# Reading a Nanobody Interface on an N-Acetyltransferase Domain

How can a binder cover aromatic and aliphatic side chains without stranding the hydroxyl groups and charges among them? That is the problem posed by this site, a stretch of strands, loops and helix on an N-acetyltransferase domain-containing protein from Flavobacteriales.

Target sequence: MKFENNRSGNGGVLTLNNEVKEVGRLTYTIFPEDQKLIISFVLVHPEFEGRGMGKYLVEEAIKFARENNWNVYPHCSYARAVMMRMNDVEDIFLRN

Starting nanobody (VHH): QVQLVETGGGLVQAGGSLRLSCATSGFTFSKYNMGWYRQAPGKERELVASISDDGRTIYADSVKGRFTISRDNAKNTISLEMNSLKPDDTAVYYCNIVGVGYSGEENWGQGTQVTVSS

Folding the sequences together gives this model.
């Protein structure tokens, strides 16, 4: 499986793909003056649900944020629930 | 079909206030994060404020403390209260679902012009 990050200005889409089709996607917005990446929406297509794919998408968004020295705000409820259960994100997780 | 109708813009002097409203239809409003965007001439459209499905809010640093987003799930509307307006707030303001782009389709309304004179 492979990630693609399609950034357009202060927003973008991370897609997780297998050899044939998209498994899921995460959309984000960046507030560059706040050094903040906002996770706006997470979708895992139904045939791939229940296999941890949403967590993989959130983890990739966190990796992207770390590469850019951004904190992460999980605005969408799904992403927030995922991040609340992660162990190693206290340094970048904006819980507001 | 998603429809978004922005109202409440106008001409105001610096330090003034405006309240924008957004009427929505064609989707299950209560399940989505909603936001206000703005686009000044020659600039990219930017997210200004967002409110989550469970009521949590975020703001761009440039408007924090001056703007307040709210939602009314019974009426399928969002609002933006704008106080202490500055000339730099001059833009066309749009509402939309935040993070919708997973289908590749974008549905923008006409927007509402906000002009802040010095």
């Amino acid at each position: 499986m492979k990630f693609e990050n399609n950034r357009s200005g202060n927003g973008g889409v991370l897609t997780l793909n297998n050899e044939v089709k998209e498994v899921g996607r995460l959309t984000y917005t960046i507030f560059p003056e706040d050094q903040k990446l906002i996770i706006s929406f997470v979708l895992v297509h139904p045939e791939f649900e229940g296999r941890g794919m949403g967590k993989y998408l959130v983890e990739e968004a966190i990796k992207f944020a770390r590469e850019n020295n951004w904190n992460v705000y999980p605005h969408c409820s799904y992403a927030r629930a995922v991040m609340m259960r992660m162990n190693d994100v206290e340094d970048i997780f904006l819980r507001n | 079909q998603v429809q978004l109708v922005e109202t409440g813009g106008g001409l105001v002097q610096a330090g003034g206030s405006l309240r924008l409203s957004c009427a929505t239809s064609g989707f299950t409003f209560s399940k989505y994060n909603m936001g206000w965007y703005r686009q000044a001439p020659g600039k990219e459209r930017e997210l200004v404020a967002s409110i989550s499905d469970d009521g949590r809010t975020i703001y761009a640093d440039s408007v924090k403390g001056r703007f307040t987003i709210s939602r009314d799930n019974a009426k399928n509307t969002i609002s933006l209260e704008m106080n202490s307006l500055k000339p730099d707030d001059t833009a066309v303001y749009y509402c939309n679902i935040v993070g919708v782009g997973y289908s590749g389709e974008e549905n923008w309304g006409q927007g509402t012009q906000v002009t802040v004179s010095s």

All structures and binding outcomes here are computer predictions, with nothing measured in the laboratory. Numbering runs sequentially along each chain and follows no antibody scheme. Each round mutates the incumbent, the best binder so far, which is replaced only by a variant predicted to bind better.

## CDR1 and CDR3 against the target's strands

Problem 1. The binder's Asn33, in CDR1, hydrogen-bonds to the target's Ser40 backbone and rests against its His75. Is N33P predicted to bind more tightly or more loosely?

Solution. More tightly in the model, so N33P is kept. Pro33 trades those contacts for packing on the target's Phe41, while the binder's Asp53 gains a hydrogen bond to the target's Ser77 backbone. Proline's rigid ring may hold the loop in a suitable shape.

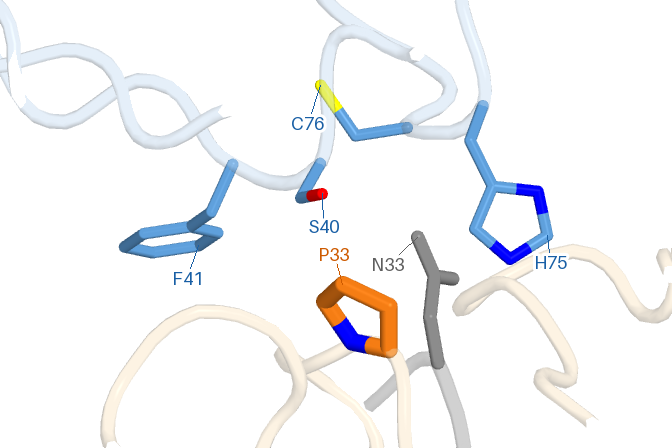
N33P near the target's Ser40, Phe41 and His75, with the old side chain gray, the new one orange and target residues blue. Throughout, dashed lines are the polar contacts of just the one model drawn; the text goes by what most predictions agree on, which may be fewer bonds.

Problem 2. Val98, in CDR3, only grazes the target's Thr27, Thr29, Ser40 and Phe41. Would V98E be preferred over the incumbent?

Solution. Yes, it is predicted to bind better and is carried forward. Glu98 hydrogen-bonds to Thr29 and packs against Ser40, though Pro33 eases off Phe41. A longer, polar side chain probably suits these hydroxyl-bearing neighbours.

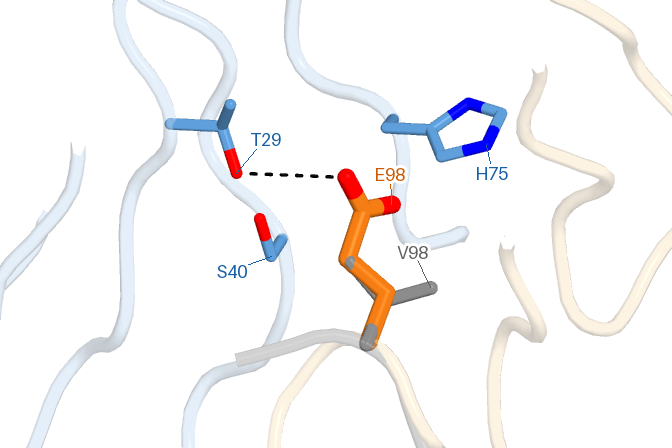
V98E beside the target's Thr29, Ser40 and His75.

Problem 3. Tyr102, in CDR3, has no lasting contact with the target. Should Y102Q be prioritized for making?

Solution. No, predicted binding falls. Gln102 merely brushes the target's Gly12, Thr27, Tyr28 and Thr29, and the contacts do not explain the decline.

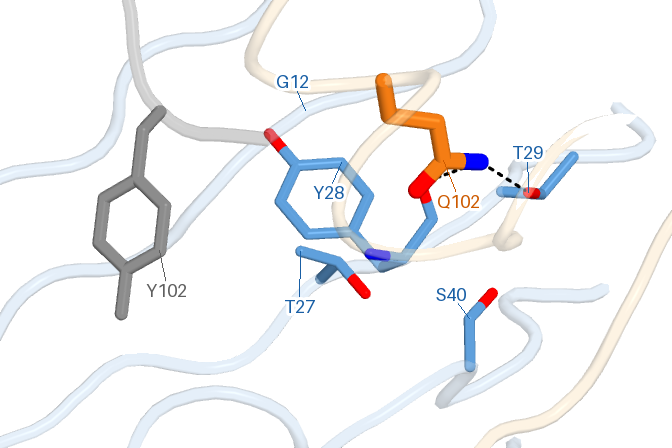
Y102Q near the target's Gly12, Thr27, Tyr28 and Thr29, with the old binder laid onto the new pose.

Problem 4. The binder's Glu98 hydrogen-bonds to the target's Thr29 and packs on its Ser40. What does E98L do to the interaction?

Solution. It loosens the modelled interaction. Leu98 lies against the target's Ser40 and His75 but offers no hydrogen bond. With both valine and leucine behind glutamate, polarity seems to matter more than hydrophobic bulk here.

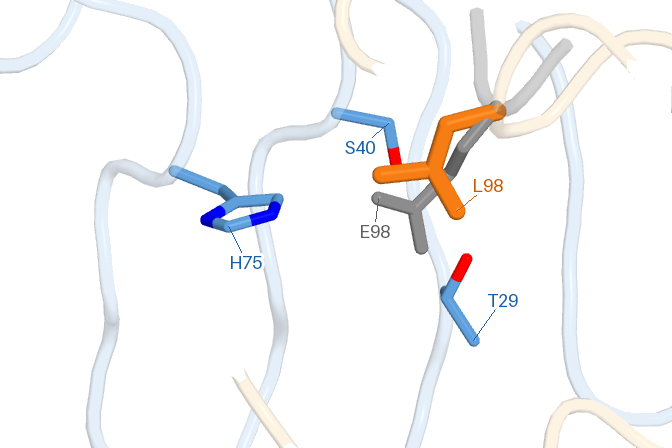
E98L among the target's Thr29, Ser40 and His75.

Problem 5. Tyr32, in CDR1, leans on the target's Phe41. Is Y32V a tighter or a looser binder?

Solution. Neither; predicted affinity about matches the incumbent's, so Tyr32 stays. Val32 still packs on Phe41, suggesting that a smaller nonpolar group suffices. The binder's Ser50 and Glu98 lose their hydrogen bonds to the target's His75 and Thr29, respectively, at no evident net cost.

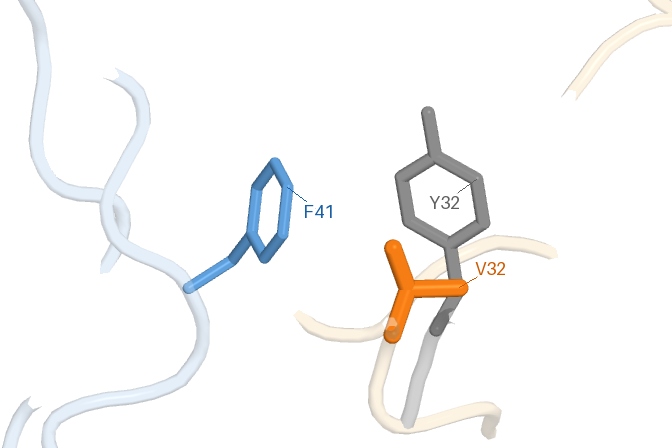
Y32V against the target's Phe41.

Problem 6. The binder's Pro33 now sits only lightly against the target's Ser40, Phe41 and His75. Would P33A be preferred?

Solution. No, the incumbent is predicted to bind better. Ala33 skims Ser40 and His75. So small a change in contacts suggests that proline's advantage lies in restraining the backbone.

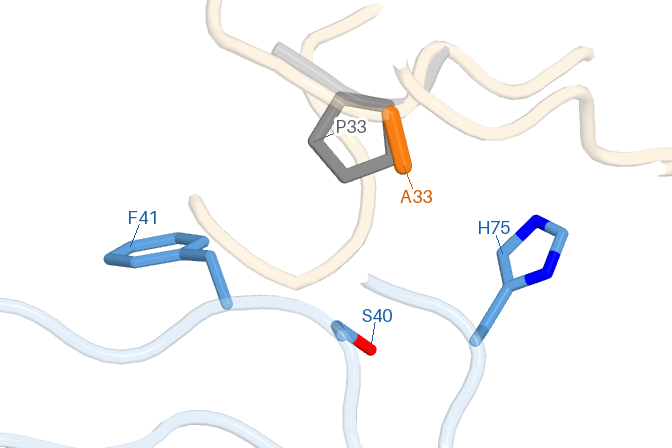
P33A near the target's Ser40, Phe41 and His75.

## CDR2 around the target's His75, with CDR3 alongside

Problem 7. Ile58, in CDR2, packs on the target's Ile38, Tyr73 and His75. In CDR3, Gly99 grazes the target's Thr27, Ser40 and Phe41, and Glu106 makes no steady contact. Does I58L/G99S/E106S deserve priority?

Solution. No, computed binding drops. Leu58 exchanges His75 for the target's Phe31, Ser99 meets Phe41, and Ser106 stays clear. The binder's Glu98 loses its bond to the target's Thr29. This round alone cannot apportion the blame.

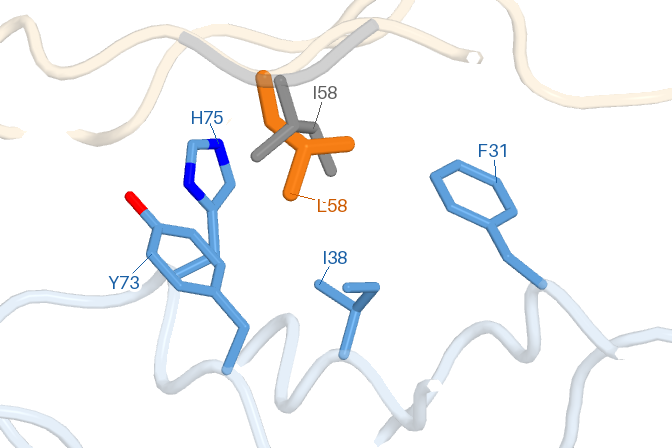
I58L among the target's Phe31, Ile38, Tyr73 and His75.

Problem 8. The binder's Tyr102 still has no steady partner. Say what Y102D does to the interaction.

Solution. It weakens the predicted interaction. Asp102 finds no partner either. The binder's Gly99 gains a backbone hydrogen bond to the target's Thr27, but its Glu98 lets go of the target's Thr29 and Ser40, so CDR3 may have shifted.

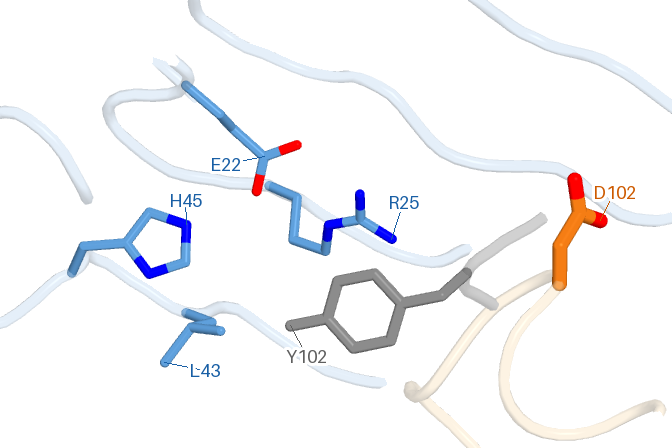
Y102D with the target's Glu22, Arg25, Leu43 and His45.

Problem 9. Ser52, in CDR2, packs on the target's His75 and hydrogen-bonds to it through the backbone. Does S52H bind more tightly or more loosely?

Solution. Far more loosely, by prediction, and no reliable bound arrangement emerges. An imidazole ring is probably too large for a position so close to His75.

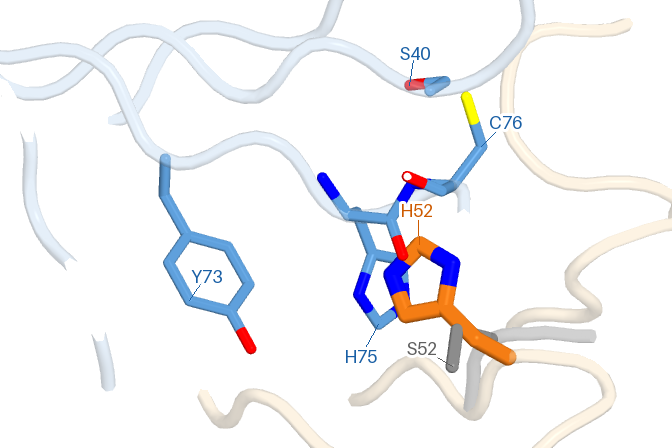
S52H near the target's Tyr73, His75 and Cys76, with the variant laid onto the earlier design's pose.

Problem 10. The binder's Pro33 grazes the target's Ser40, Phe41 and His75, Ile51 in CDR2 grazes His75, and Gly101 in CDR3 has no stable contact. Would P33Y/I51H/G101F be preferred?

Solution. No, it is expected to bind far worse, and the model cannot place it with confidence. Three new aromatic rings could crowd the interface or distort the loops, but their effects cannot be separated.

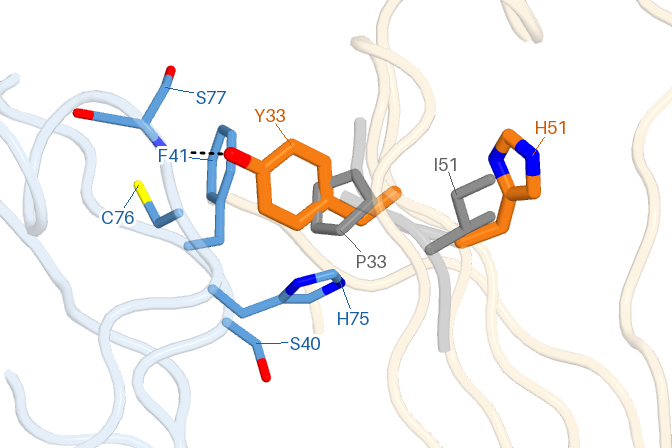
P33Y and I51H near the target's Ser40, Phe41, His75 and Ser77.

Problem 11. The binder's Ser52 holds the target's His75, Ile58 covers its Ile38, Tyr73 and His75, and Gly99 skims its Thr27, Ser40 and Phe41. Should S52D/I58K/G99P be prioritized?

Solution. No, predicted binding falls sharply, leaving no trustworthy complex. Charges at two packed positions and a stiffened CDR3 are all plausible causes.

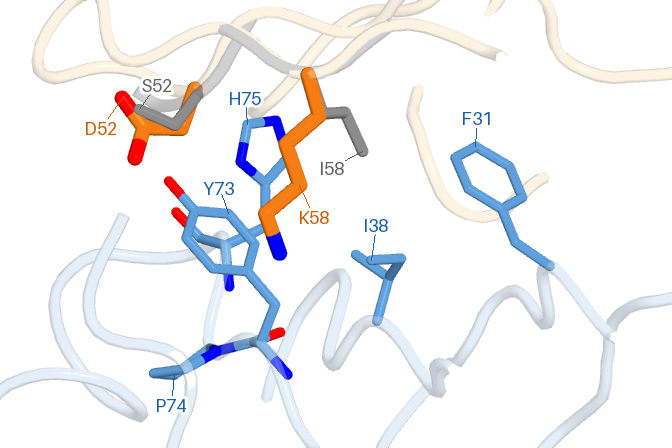
I58K and S52D near the target's Ile38, Tyr73 and His75, with the variant laid onto the earlier design's pose.

Problem 12. What does I58S alone do, given that the binder's Ile58 rests on the target's Ile38, Tyr73 and His75?

Solution. It loosens the computed interaction. Ser58 instead touches the target's Phe31 and hydrogen-bonds to its Lys36. The binder's Ser52, Asp53 and Arg56 lose hydrogen bonds to the target's His75, Ser77 and Tyr73, respectively. Isoleucine's nonpolar bulk probably helps seat all of CDR2.

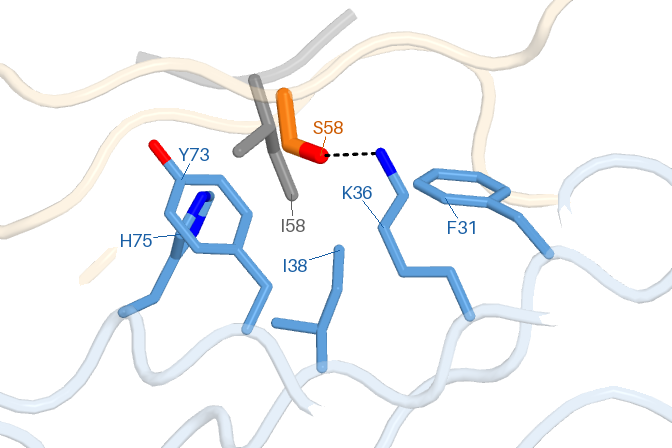
I58S among the target's Phe31, Lys36, Ile38, Tyr73 and His75.

Problem 13. Asp54, in CDR2, packs on the target's Ser77, Ile58 on its Ile38, Tyr73 and His75, and Glu98 engages its Thr29 and Ser40. Is D54Y/I58Y/E98H tighter or looser?

Solution. Much looser in the prediction, with no dependable binding geometry. Two carboxylates vanish and three rings arrive at contact positions, so no single cause can be named.

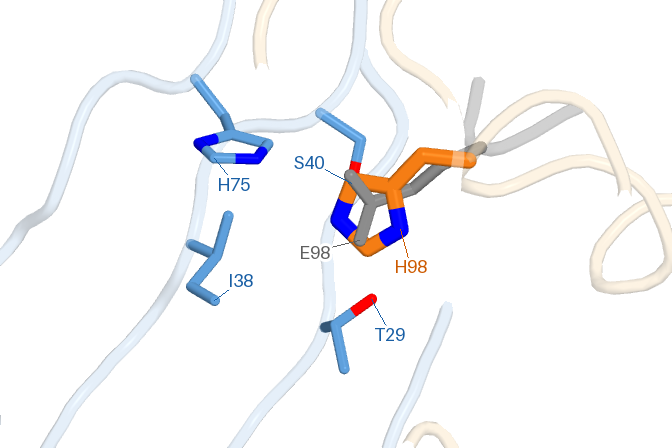
E98H near the target's Thr29, Ile38, Ser40 and His75.

## CDR2 and CDR3 across the strands and helix

Problem 14. The binder's Tyr102 lacks a regular contact with the target. Would Y102H be preferred?

Solution. No, the model favors the incumbent, even though His102 packs on the target's Gly11 and Gly12. Glutamine, aspartate and histidine all trail tyrosine, whose larger, less polar ring may support the loop. The contacts leave this unresolved.

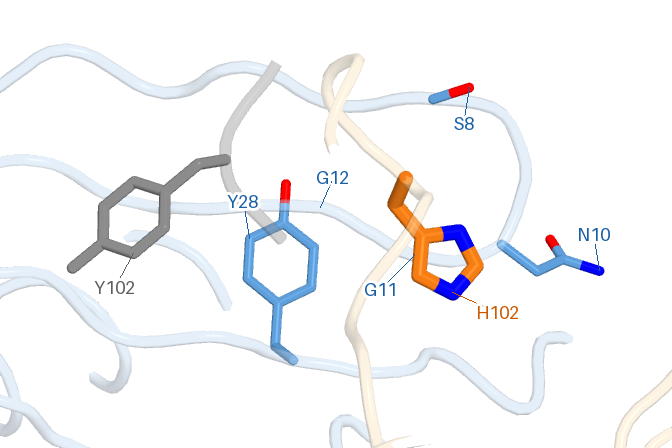
Y102H near the target's Ser8, Gly11 and Gly12, with the old binder laid onto the new pose.

Problem 15. Asp53, in CDR2, hydrogen-bonds to both the side chain and the backbone of the target's Ser77, in a helix. Is D53N worth prioritizing?

Solution. No, expected binding declines. Asn53 loses both bonds and hardly reaches Ser77. Since the shapes are similar, the likely difference is that a charged carboxylate accepts hydrogen bonds more strongly than an amide.

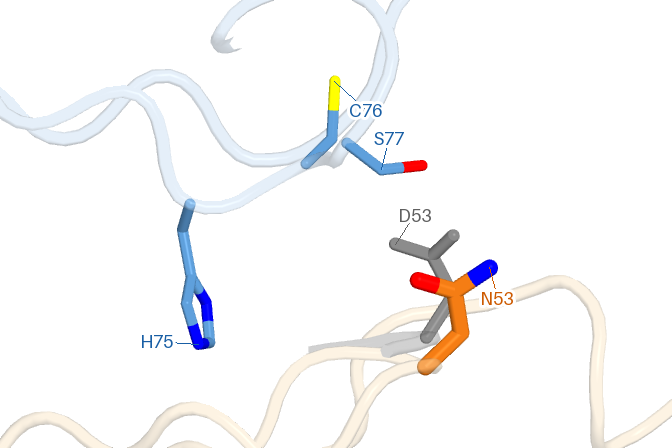
D53N beside the target's His75, Cys76 and Ser77.

Problem 16. The binder's Gly99 lies lightly over the target's Thr27, Ser40 and Phe41. Say what G99S does by itself.

Solution. It loosens the predicted interaction. Ser99 packs on Thr27 and Phe41, but neighbouring Glu98 loses its bond to the target's Thr29. The loop may need glycine's small size or flexibility, and this mutation could account for round 7.

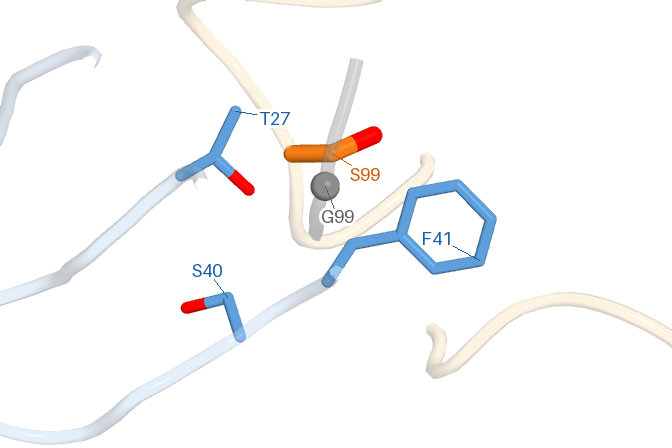
G99S near the target's Thr27, Ser40 and Phe41.

Problem 17. The binder's Ser52 meets the target's His75 through packing and a backbone hydrogen bond. Is S52T tighter or looser?

Solution. Far looser, as modelled, and no convincing complex forms. Threonine keeps the hydroxyl and adds only a methyl branch. Together with S52H, this suggests that there is almost no spare room.

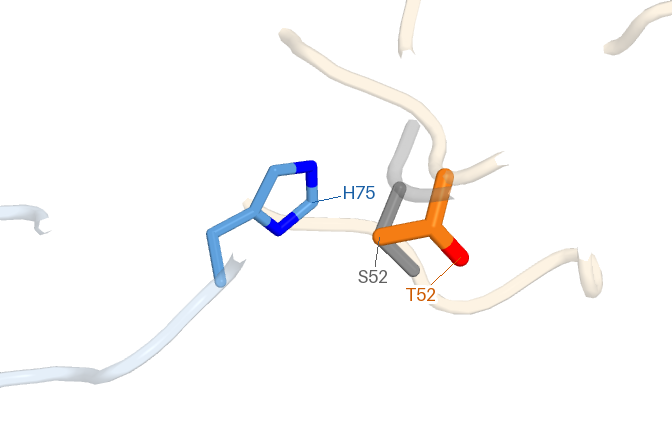
S52T beside the target's His75.

Problem 18. The binder's Ile58 sits against the target's Ile38, Tyr73 and His75. Would I58L alone be preferred?

Solution. No, predicted binding is about equal, so Ile58 remains. Leu58 packs on the target's Phe31 and Ile38, apparently an adequate nonpolar substitute. The binder's Glu98 loses its bond to the target's Thr29 here too, so that loss alone need not be costly.

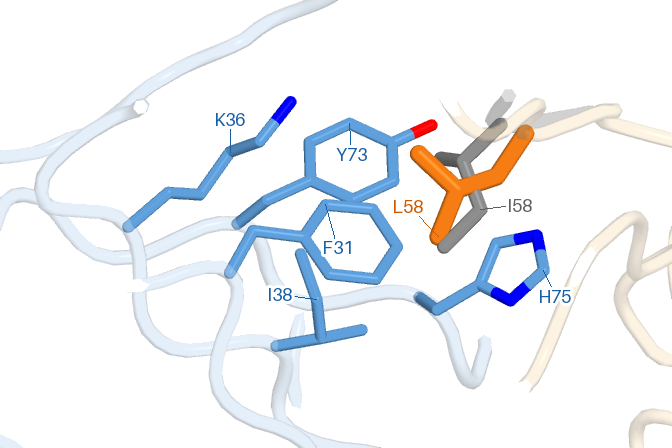
I58L with the target's Phe31, Ile38, Tyr73 and His75.

Problem 19. Arg56, in CDR2, hydrogen-bonds to the target's Tyr73 and the backbone of its Pro74 and His75, and lies near its similarly charged Arg80. Gly101 and Ser103, in CDR3, have no steady contacts. Should R56Q/G101E/S103T be prioritized?

Solution. Yes, predicted binding rises, and all three mutations are kept. Gln56 only brushes Tyr73, His75 and Arg80, Glu101 stays clear, and Thr103 grazes the target's Val13, Arg25 and Thr27. The binder's Asp54 gains a salt bridge with Arg80, and its Pro33 and Tyr102 pack on the target's Phe41 and Ser8, respectively. Relief of charge repulsion may outweigh the lost hydrogen bonds, but no mutation can be credited individually.

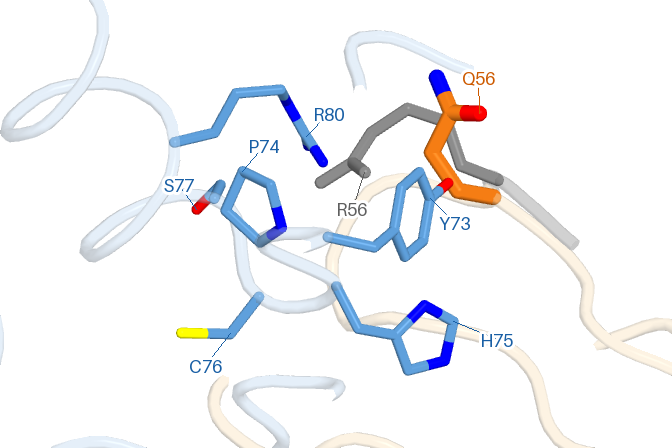
R56Q near the target's Tyr73, Pro74, His75 and Arg80.

## The whole interface

The best design overall is N33P/R56Q/V98E/G101E/S103T. It is predicted to bind far better than the start, with moderate confidence in the modelled interface.

Final sequence: QVQLVETGGGLVQAGGSLRLSCATSGFTFSKYPMGWYRQAPGKERELVASISDDGQTIYADSVKGRFTISRDNAKNTISLEMNSLKPDDTAVYYCNIEGVEYTGEENWGQGTQVTVSS

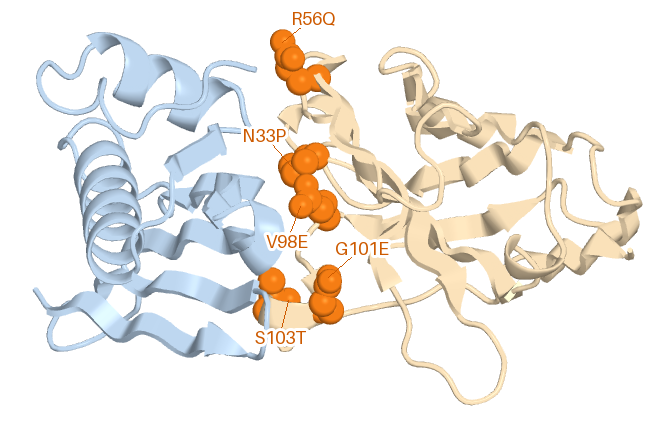
The final complex, with the target pale blue, the binder pale orange and side chains that differ from the start as orange spheres.

The predictions favor a CDR2 fitted closely around the target's His75, with the binder's Ser50 and a small Ser52 hydrogen-bonding to it. Position 58 suits isoleucine or leucine against the nonpolar patch around the target's Ile38. Toward the helix, the binder's Asp53 bonds to the target's Ser77 and its Asp54 pairs with the target's Arg80. A neutral residue at binder position 56 may help, though it is tested only in combination.

Over the strands, the predictions favor tyrosine or valine at binder position 32 and proline at 33, facing the target's Phe41. In CDR3 they favor Glu98 for the target's Thr29 and Ser40 hydroxyls, glycine at 99, and Tyr102, which in the final complex lies on the target's Ser8, Gly11 and Gly12.

Above all, the predictions argue against enlarging the binder's Ser52. They also disfavor neutralizing Asp53, shrinking Ile58 to serine, placing an aliphatic residue at 98, adding a side chain at 99, or replacing Tyr102 with a smaller polar residue.